# Antibody substitutions against a bacterial 2Fe-2S ferredoxin-type domain

The site on this bacterial 2Fe-2S ferredoxin-type domain-containing protein mixes greasy and charged chemistry. Methionines and valines lie among acidic residues and lysines, so an antibody Fv must cover nonpolar surface while accommodating the charges beside it.

Target sequence: MTQDNKCKVVFRKDGEKIQLDDIDTGKTLLEIANENDVQIDQACGGNGVCTTCMVKVKSGSENLNEMTEKEEMMGLDPEQPEVRLGCQCIVNGGCCDAEIAF

Starting Fv: VH: QVQLQESGGGLVNLGGSMTLSCVASGFDFSKFIMSWVRQTPEKTLELVAAISKDGDVIYYPDTLKGRVTISRDNAKKTLYLQMSSLNFEDTALYYCARGLFSSSSNTYWGQGTTVTVSS VL: DIELTQSPPSLPVSLGDQVSISCRSSQSFPYPFGRYYLHWYLQKPGQSPKLVIYKLSNRASGVPDRFSGSGSGTDFTLKISRVAAEDLGLYFCSQPFGMSVTFGSGTKLEIK

Co-folded model of the target and the binder:
Amino acid sequence: MTQDNKCKVVFRKDGEKIQLDDIDTGKTLLEIANENDVQIDQACGGNGVCTTCMVKVKSGSENLNEMTEKEEMMGLDPEQPEVRLGCQCIVNGGCCDAEIAF
Amino acid sequence: QVQLQESGGGLVNLGGSMTLSCVASGFDFSKFIMSWVRQTPEKTLELVAAISKDGDVIYYPDTLKGRVTISRDNAKKTLYLQMSSLNFEDTALYYCARGLFSSSSNTYWGQGTTVTVSS
Amino acid sequence: DIELTQSPPSLPVSLGDQVSISCRSSQSFPYPFGRYYLHWYLQKPGQSPKLVIYKLSNRASGVPDRFSGSGSGTDFTLKISRVAAEDLGLYFCSQPFGMSVTFGSGTKLEIK
Repeated sequence: MTQDNKCKVVFRKDGEKIQLDDIDTGKTLLEIANENDVQIDQACGGNGVCTTCMVKVKSGSENLNEMTEKEEMMGLDPEQPEVRLGCQCIVNGGCCDAEIAF
Repeated sequence: QVQLQESGGGLVNLGGSMTLSCVASGFDFSKFIMSWVRQTPEKTLELVAAISKDGDVIYYPDTLKGRVTISRDNAKKTLYLQMSSLNFEDTALYYCARGLFSSSSNTYWGQGTTVTVSS
Repeated sequence: DIELTQSPPSLPVSLGDQVSISCRSSQSFPYPFGRYYLHWYLQKPGQSPKLVIYKLSNRASGVPDRFSGSGSGTDFTLKISRVAAEDLGLYFCSQPFGMSVTFGSGTKLEIK
């Protein structure tokens, strides 16, 4: 049972699964990863102008904000939004399961 | 039906300035990233500028920064390009383009307006 | 910056020929998860460019199935299995890179 202001985030990297429970909503996937020692590259410092923080959302896309204009200008498809920039994805509740690209 | 109509081209003196306009109709202009692309006499295509739906994110190539400005007026469904310090390499056919960054099939290009820089 | 180099720059053909147009990028752009955001445009004489293929291999609306796109890494190909008169013109590949879009050098498909 998830509280209204809390979420669950699962990160997947290199065959590993890292489950984070009781995460405050309103943070980006990159912020959540940084605060919990999950390694995600961030060559641009989370400014949405590189691909190093890219993730594939395996489930829980409905719990994320809509694709940002920065993501679209980086060439990502808002009609197929499972590939996102982790620095642009804000988790608003529920559960999100994300595969880290790099 | 989708239309993009560019205007404001013509003959301009070396070192001069001009403003191009693109009037959109037949679609919700405010829902699209808009771009200016130019085609040189050699038929080479170059992005000149891009602007996000609400105008908050803007891109210029490094070679054009400082002398071009893209803007939009969503109420008038109009895209603008201001250019200054024009040189001979700016001679081209300038297109207004919708959806150039999109990976969907909703990309559309206007008819273009010609800019000719002369001495 | 990324460069997209097309070959050949000019391709004379007979109607009904099978043809291939190559597009090579100067560096691998890392869109992981098997995603390639490479597009192809056709500009017919006196017209503005029109989308033919998007995201490597998807045909735009109204584009016949004789058009196909493929590739990986830095090497991409547009194939036309039976060239028709309406296929003639100038072809460009295109790729987003950073917050920009780069266009290929162009290939002119024309009757020999």

All structures and binding outcomes here come from a predictive model, and none has been measured experimentally.

Binder residues carry HC (heavy chain) or LC (light chain), and unprefixed residues belong to the target. Numbering is sequential along each chain. Each design makes one substitution in the baseline, the best design so far.

## Design 1: LC F33→I

LC F33, in CDR-L1, lies against V55, K56, V83, E99 and A101 on the target's strands and an adjoining loop. With isoleucine, the design ranks far lower, and the model cannot place it reliably. A shorter, branched side chain probably cannot span this patch as a flat ring does.

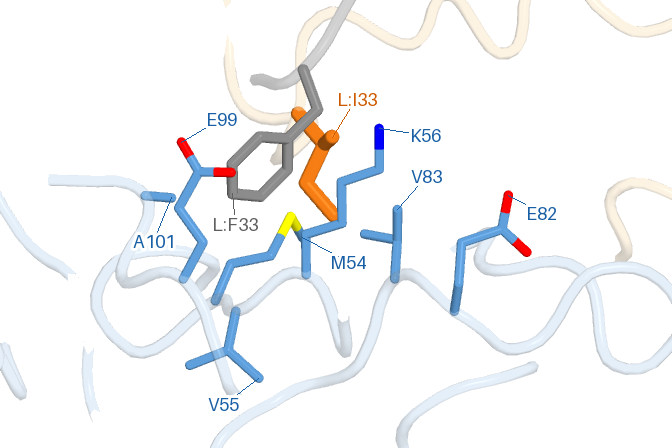
LC F33→I overlaid on the baseline pose near V55, K56, V83 and A101, with the old side chain gray, the new one orange and target residues blue. In every panel, a dashed line is a polar contact in that particular model; the text goes by what most predictions agree on, which may be fewer bonds.

## Design 2: LC Y31→V

LC Y31, also in CDR-L1, contacts T51, M54 and L76 and hydrogen-bonds to the M74 backbone. Valine brings a large predicted loss and leaves the binding mode uncertain. It is hydrophobic but likely too short to fill the space, and it has no hydroxyl to offer.

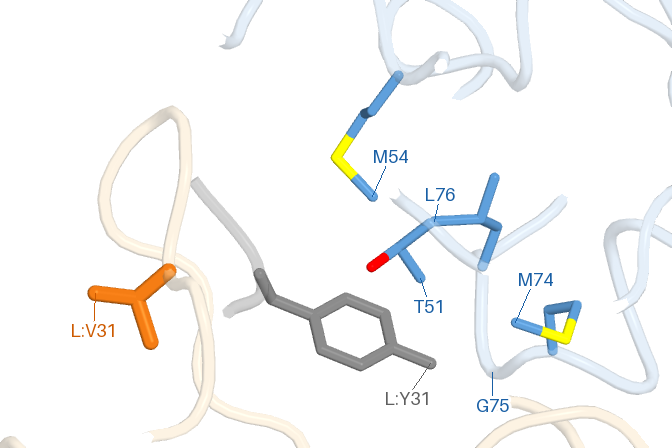
LC Y31→V with T51, M54, M74 and L76.

## Design 3: HC F101→S

HC F101 in CDR-H3 rests on the helical residue M73. Serine is predicted to be severely damaging, and no dependable complex emerges. Methionine pairs well with aromatic rings, and a small polar residue presumably leaves M73 poorly covered.

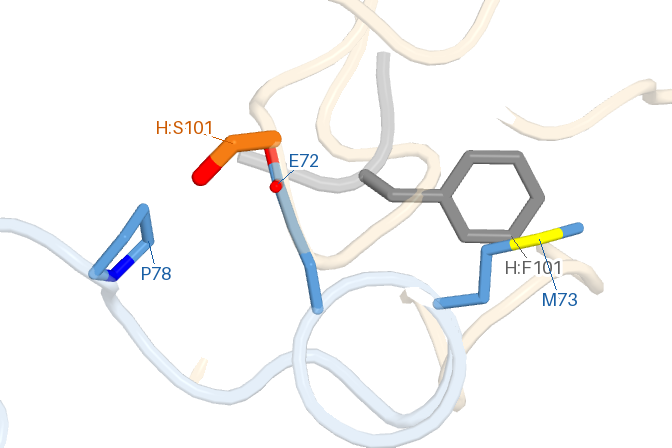
HC F101→S overlaid on the baseline pose near E72 and M73.

## Design 4: LC G34→M

LC G34 in CDR-L1 makes no consistent target contact. Methionine here is expected to enhance affinity, and this design becomes the baseline.

The new side chain reaches L76 and V83, probably burying nonpolar surface that glycine left open. LC F33 gains contact with M54 and a backbone hydrogen bond to Q80, while LC Y37 bonds to D77. These gains appear to outweigh the loss of the LC R35 salt bridge to E82 and the LC K55 hydrogen bond to Q80.

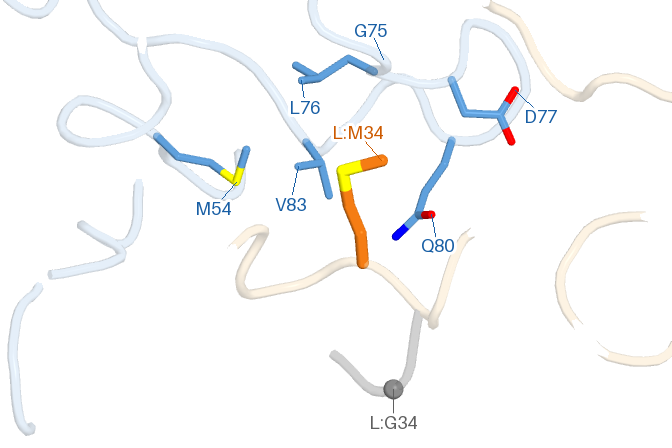
LC G34→M near L76, Q80 and V83, with the earlier binder overlaid on the new pose.

## Design 5: LC G98→N

LC G98 in CDR-L3 only grazes M73 and M74. The asparagine design ranks lower. Backbone hydrogen bonds form from LC N98 to M74 and from LC M99 to M73, but LC M99 loses V49 and K70. The added side chain may shift a loop that fits better with glycine.

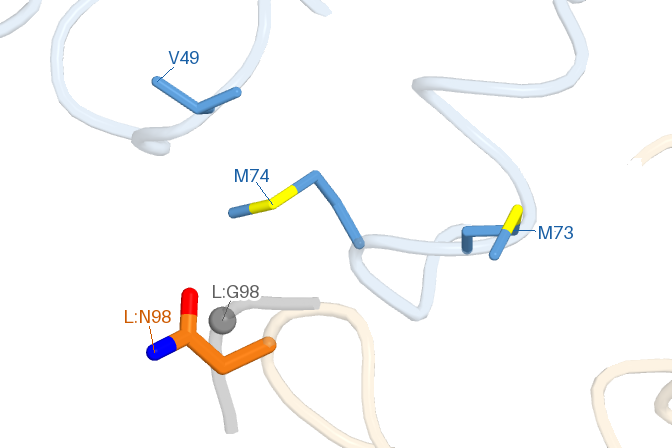
LC G98→N with V49, M73 and M74.

## Design 6: LC Y31→N

In the current baseline, LC Y31 touches T51, M54, M74, G75 and L76 and retains its bond to the M74 backbone. Asparagine makes binding less likely, by the model.

It contacts only M54 and F102, and the bond to M74 disappears. LC P32 also loses M54, and LC M34 loses V83. Taken with valine, this suggests that the position needs tyrosine's reach, which also supports its neighbors.

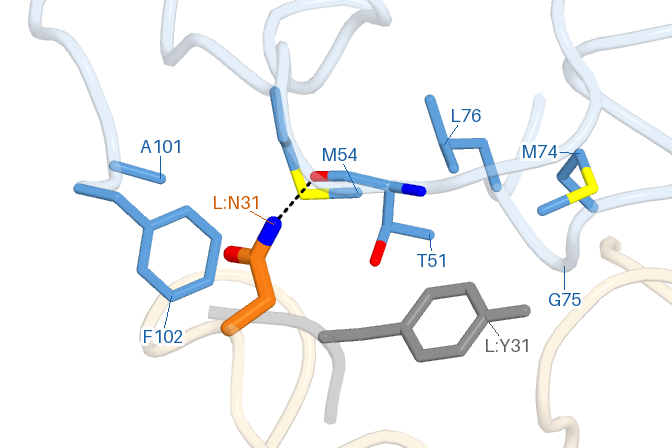
LC Y31→N with T51, M54, M74, L76 and F102.

## Design 7: LC P32→L

LC P32 in CDR-L1 meets M54 and the target's terminal A101 and F102. A large predicted loss follows with leucine, and the docking becomes unreliable. Proline's rigidity may hold the flanking aromatic residues in place, or leucine may simply be too bulky.

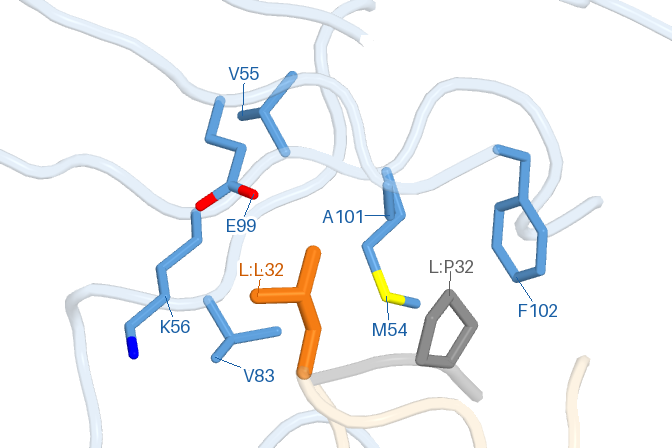
LC P32→L with M54, A101 and F102.

## Design 8: HC S52→I

HC S52 in CDR-H2 sits against the helical residue E69. Isoleucine is expected to reduce affinity sharply, with no well-defined pose. A bulky hydrocarbon is probably a poor neighbor for a carboxylate at such close range.

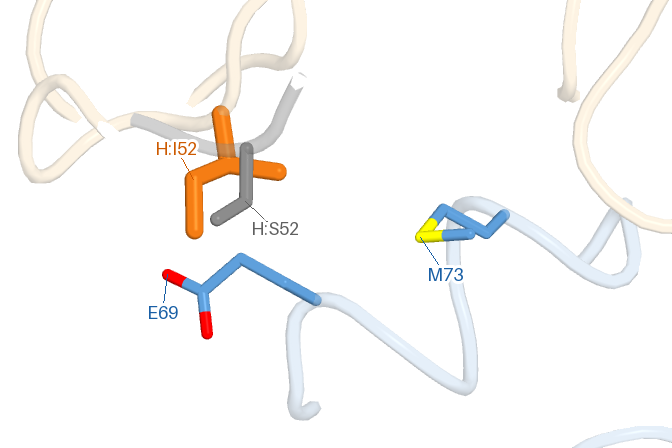
HC S52→I with E69 and M73.

## Design 9: HC F101→Y

This substitution adds a hydroxyl to the HC F101 ring that covers M73. It is predicted to be tolerated, without advantage, so phenylalanine stays. Tyrosine keeps the M73 contact, and the contrast with serine points to the ring as the useful feature.

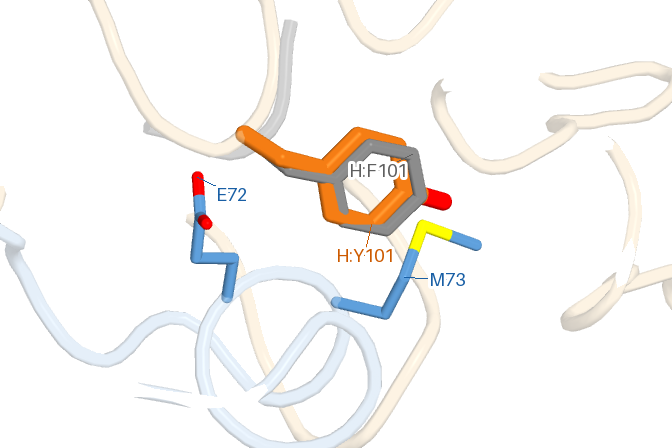
HC F101→Y with E72 and M73.

## Design 10: HC S52→T

Threonine keeps the hydroxyl of HC S52, next to E69, and adds a methyl group. The design ranks far below the baseline and has no trustworthy pose. Threonine and isoleucine both branch at the β-carbon, so crowding is a likelier shared cause than loss of polarity.

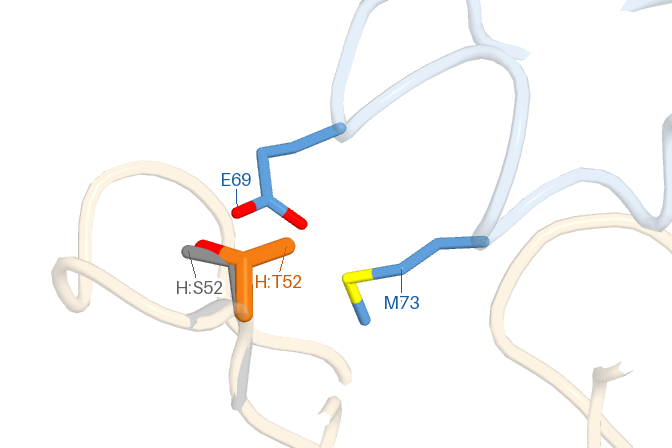
HC S52→T overlaid on the baseline pose near E69 and M73.

## Design 11: HC I33→W

HC I33 in CDR-H1 contacts E72 and M73 on the target helix. With tryptophan, the model finds binding much less likely and settles on no clear arrangement. The indole is probably too large for the space against the helix.

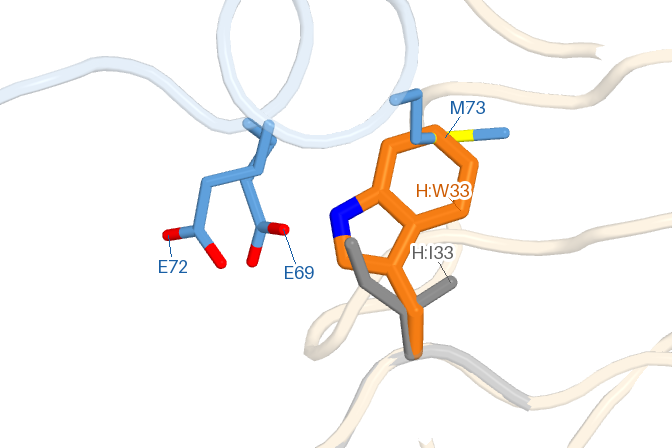
HC I33→W overlaid on the baseline pose near E69, E72 and M73.

## Design 12: HC D54→N

HC D54 in CDR-H2 places its negative charge close to that of E69. Asparagine is predicted to be advantageous and is carried forward.

HC N54 contacts E69 and forms side-chain and backbone hydrogen bonds with it, while HC S52 gains a bond to E69 and contact with M73. Replacing a repelling carboxylate with a similarly sized donor likely explains the gain, even though HC D56 now approaches E69 and LC Y37 loses D77.

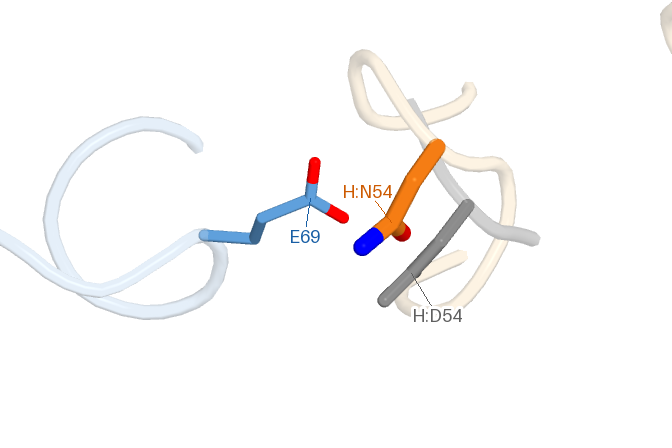
HC D54→N with E69.

## Design 13: LC F33→Y

LC F33 now spans M54, V55, K56, V83, E99 and A101, with a backbone bond to Q80. Tyrosine ranks about level and is not adopted.

It keeps most of the nonpolar contacts and hydrogen-bonds to E99, but loses V55 and Q80. Elsewhere, bonds from HC N54 to E69 and from LC P30 to T51 drop out. The changes seem to cancel, with the ring preserving coverage that isoleucine could not.

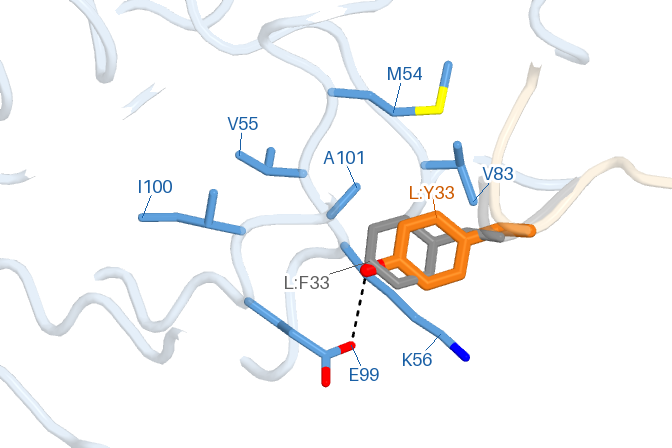
LC F33→Y with M54, K56, V83, E99 and A101.

## Design 14: HC G55→P

HC G55 in CDR-H2 lies at the fringe of E69. Proline leaves predicted binding essentially unchanged, so glycine remains. The contact is still marginal, and a new HC D56 backbone bond to E69 may offset the lost HC N54 side-chain bond.

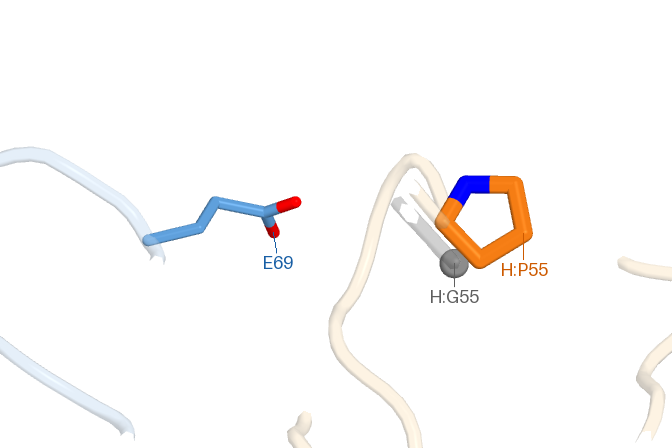
HC G55→P with E69.

## Design 15: LC G98→H

Histidine puts a ring at LC G98, which lightly brushes M73 and M74. The result is a predicted loss. LC H98 does contact M74, so the contacts do not explain the decline. As with asparagine, the loop may depend on glycine's small size or flexibility.

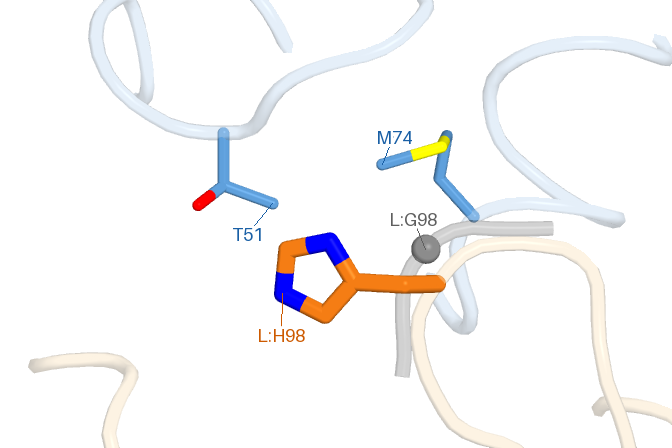
LC G98→H with T51 and M74.

## Design 16: LC P96→L

LC P96 in CDR-L3 touched G75 in the starting Fv but has no persistent contact in the current baseline. The leucine design ranks higher and becomes the baseline. LC L96 reaches G75, perhaps fitting closely because that residue has no side chain. This apparently compensates for losing the salt bridge between LC K55 and D77.

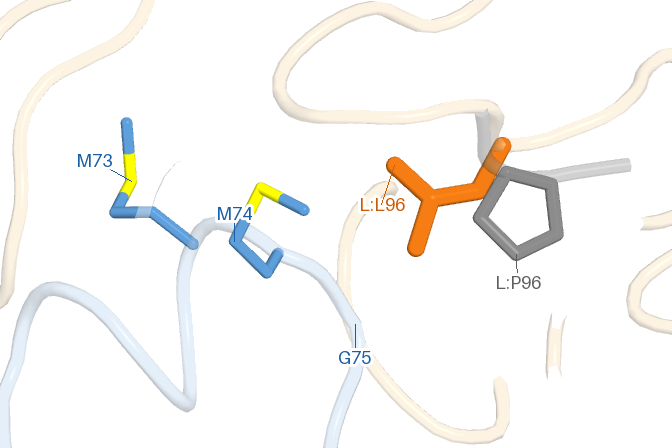
LC P96→L with M73, M74 and G75.

## The best design and what the target favors

The best design combines LC G34→M, HC D54→N and LC P96→L. It ranks far above the starting Fv, although its predicted interface is only moderately confident.

Final Fv: VH: QVQLQESGGGLVNLGGSMTLSCVASGFDFSKFIMSWVRQTPEKTLELVAAISKNGDVIYYPDTLKGRVTISRDNAKKTLYLQMSSLNFEDTALYYCARGLFSSSSNTYWGQGTTVTVSS VL: DIELTQSPPSLPVSLGDQVSISCRSSQSFPYPFMRYYLHWYLQKPGQSPKLVIYKLSNRASGVPDRFSGSGSGTDFTLKISRVAAEDLGLYFCSQLFGMSVTFGSGTKLEIK

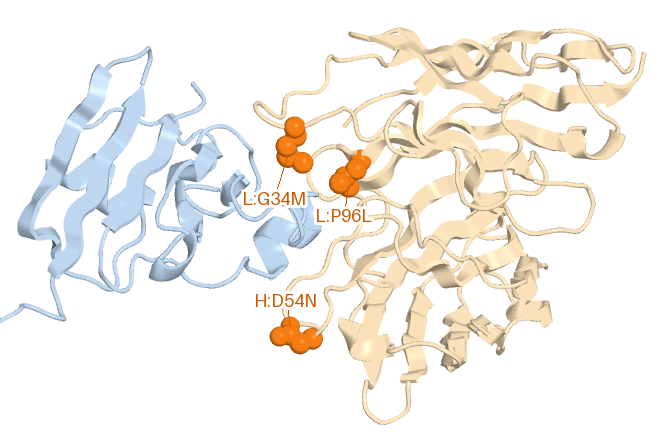
The final complex, with the target pale blue, the binder pale orange and side chains that differ from the start as orange spheres.

The predictions favor broad CDR-L1 coverage of the surface around M54, L76, V83 and A101. This means tyrosine at LC 31, bonded to the M74 backbone, proline at LC 32, an aromatic ring at LC 33 and methionine at LC 34. In CDR-L3, they favor leucine at LC 96 against G75 and glycine at LC 98, beside the nonpolar contacts of LC M99.

On the target helix, M73 is best served by an aromatic ring at HC 101 and a moderately sized isoleucine at HC 33. E69 suits small, neutral hydrogen-bond donors, serine at HC 52 and asparagine at HC 54, while HC K53 pairs with E72.

The predictions argue against shrinking the aromatic residues, replacing LC P32 with leucine, adding bulk at HC 33, HC 52 or LC 98, and placing an acid at HC 54. Extra hydrogen bonds alone do not ensure a predicted gain, and the light-chain salt bridges appear expendable when nonpolar contact improves.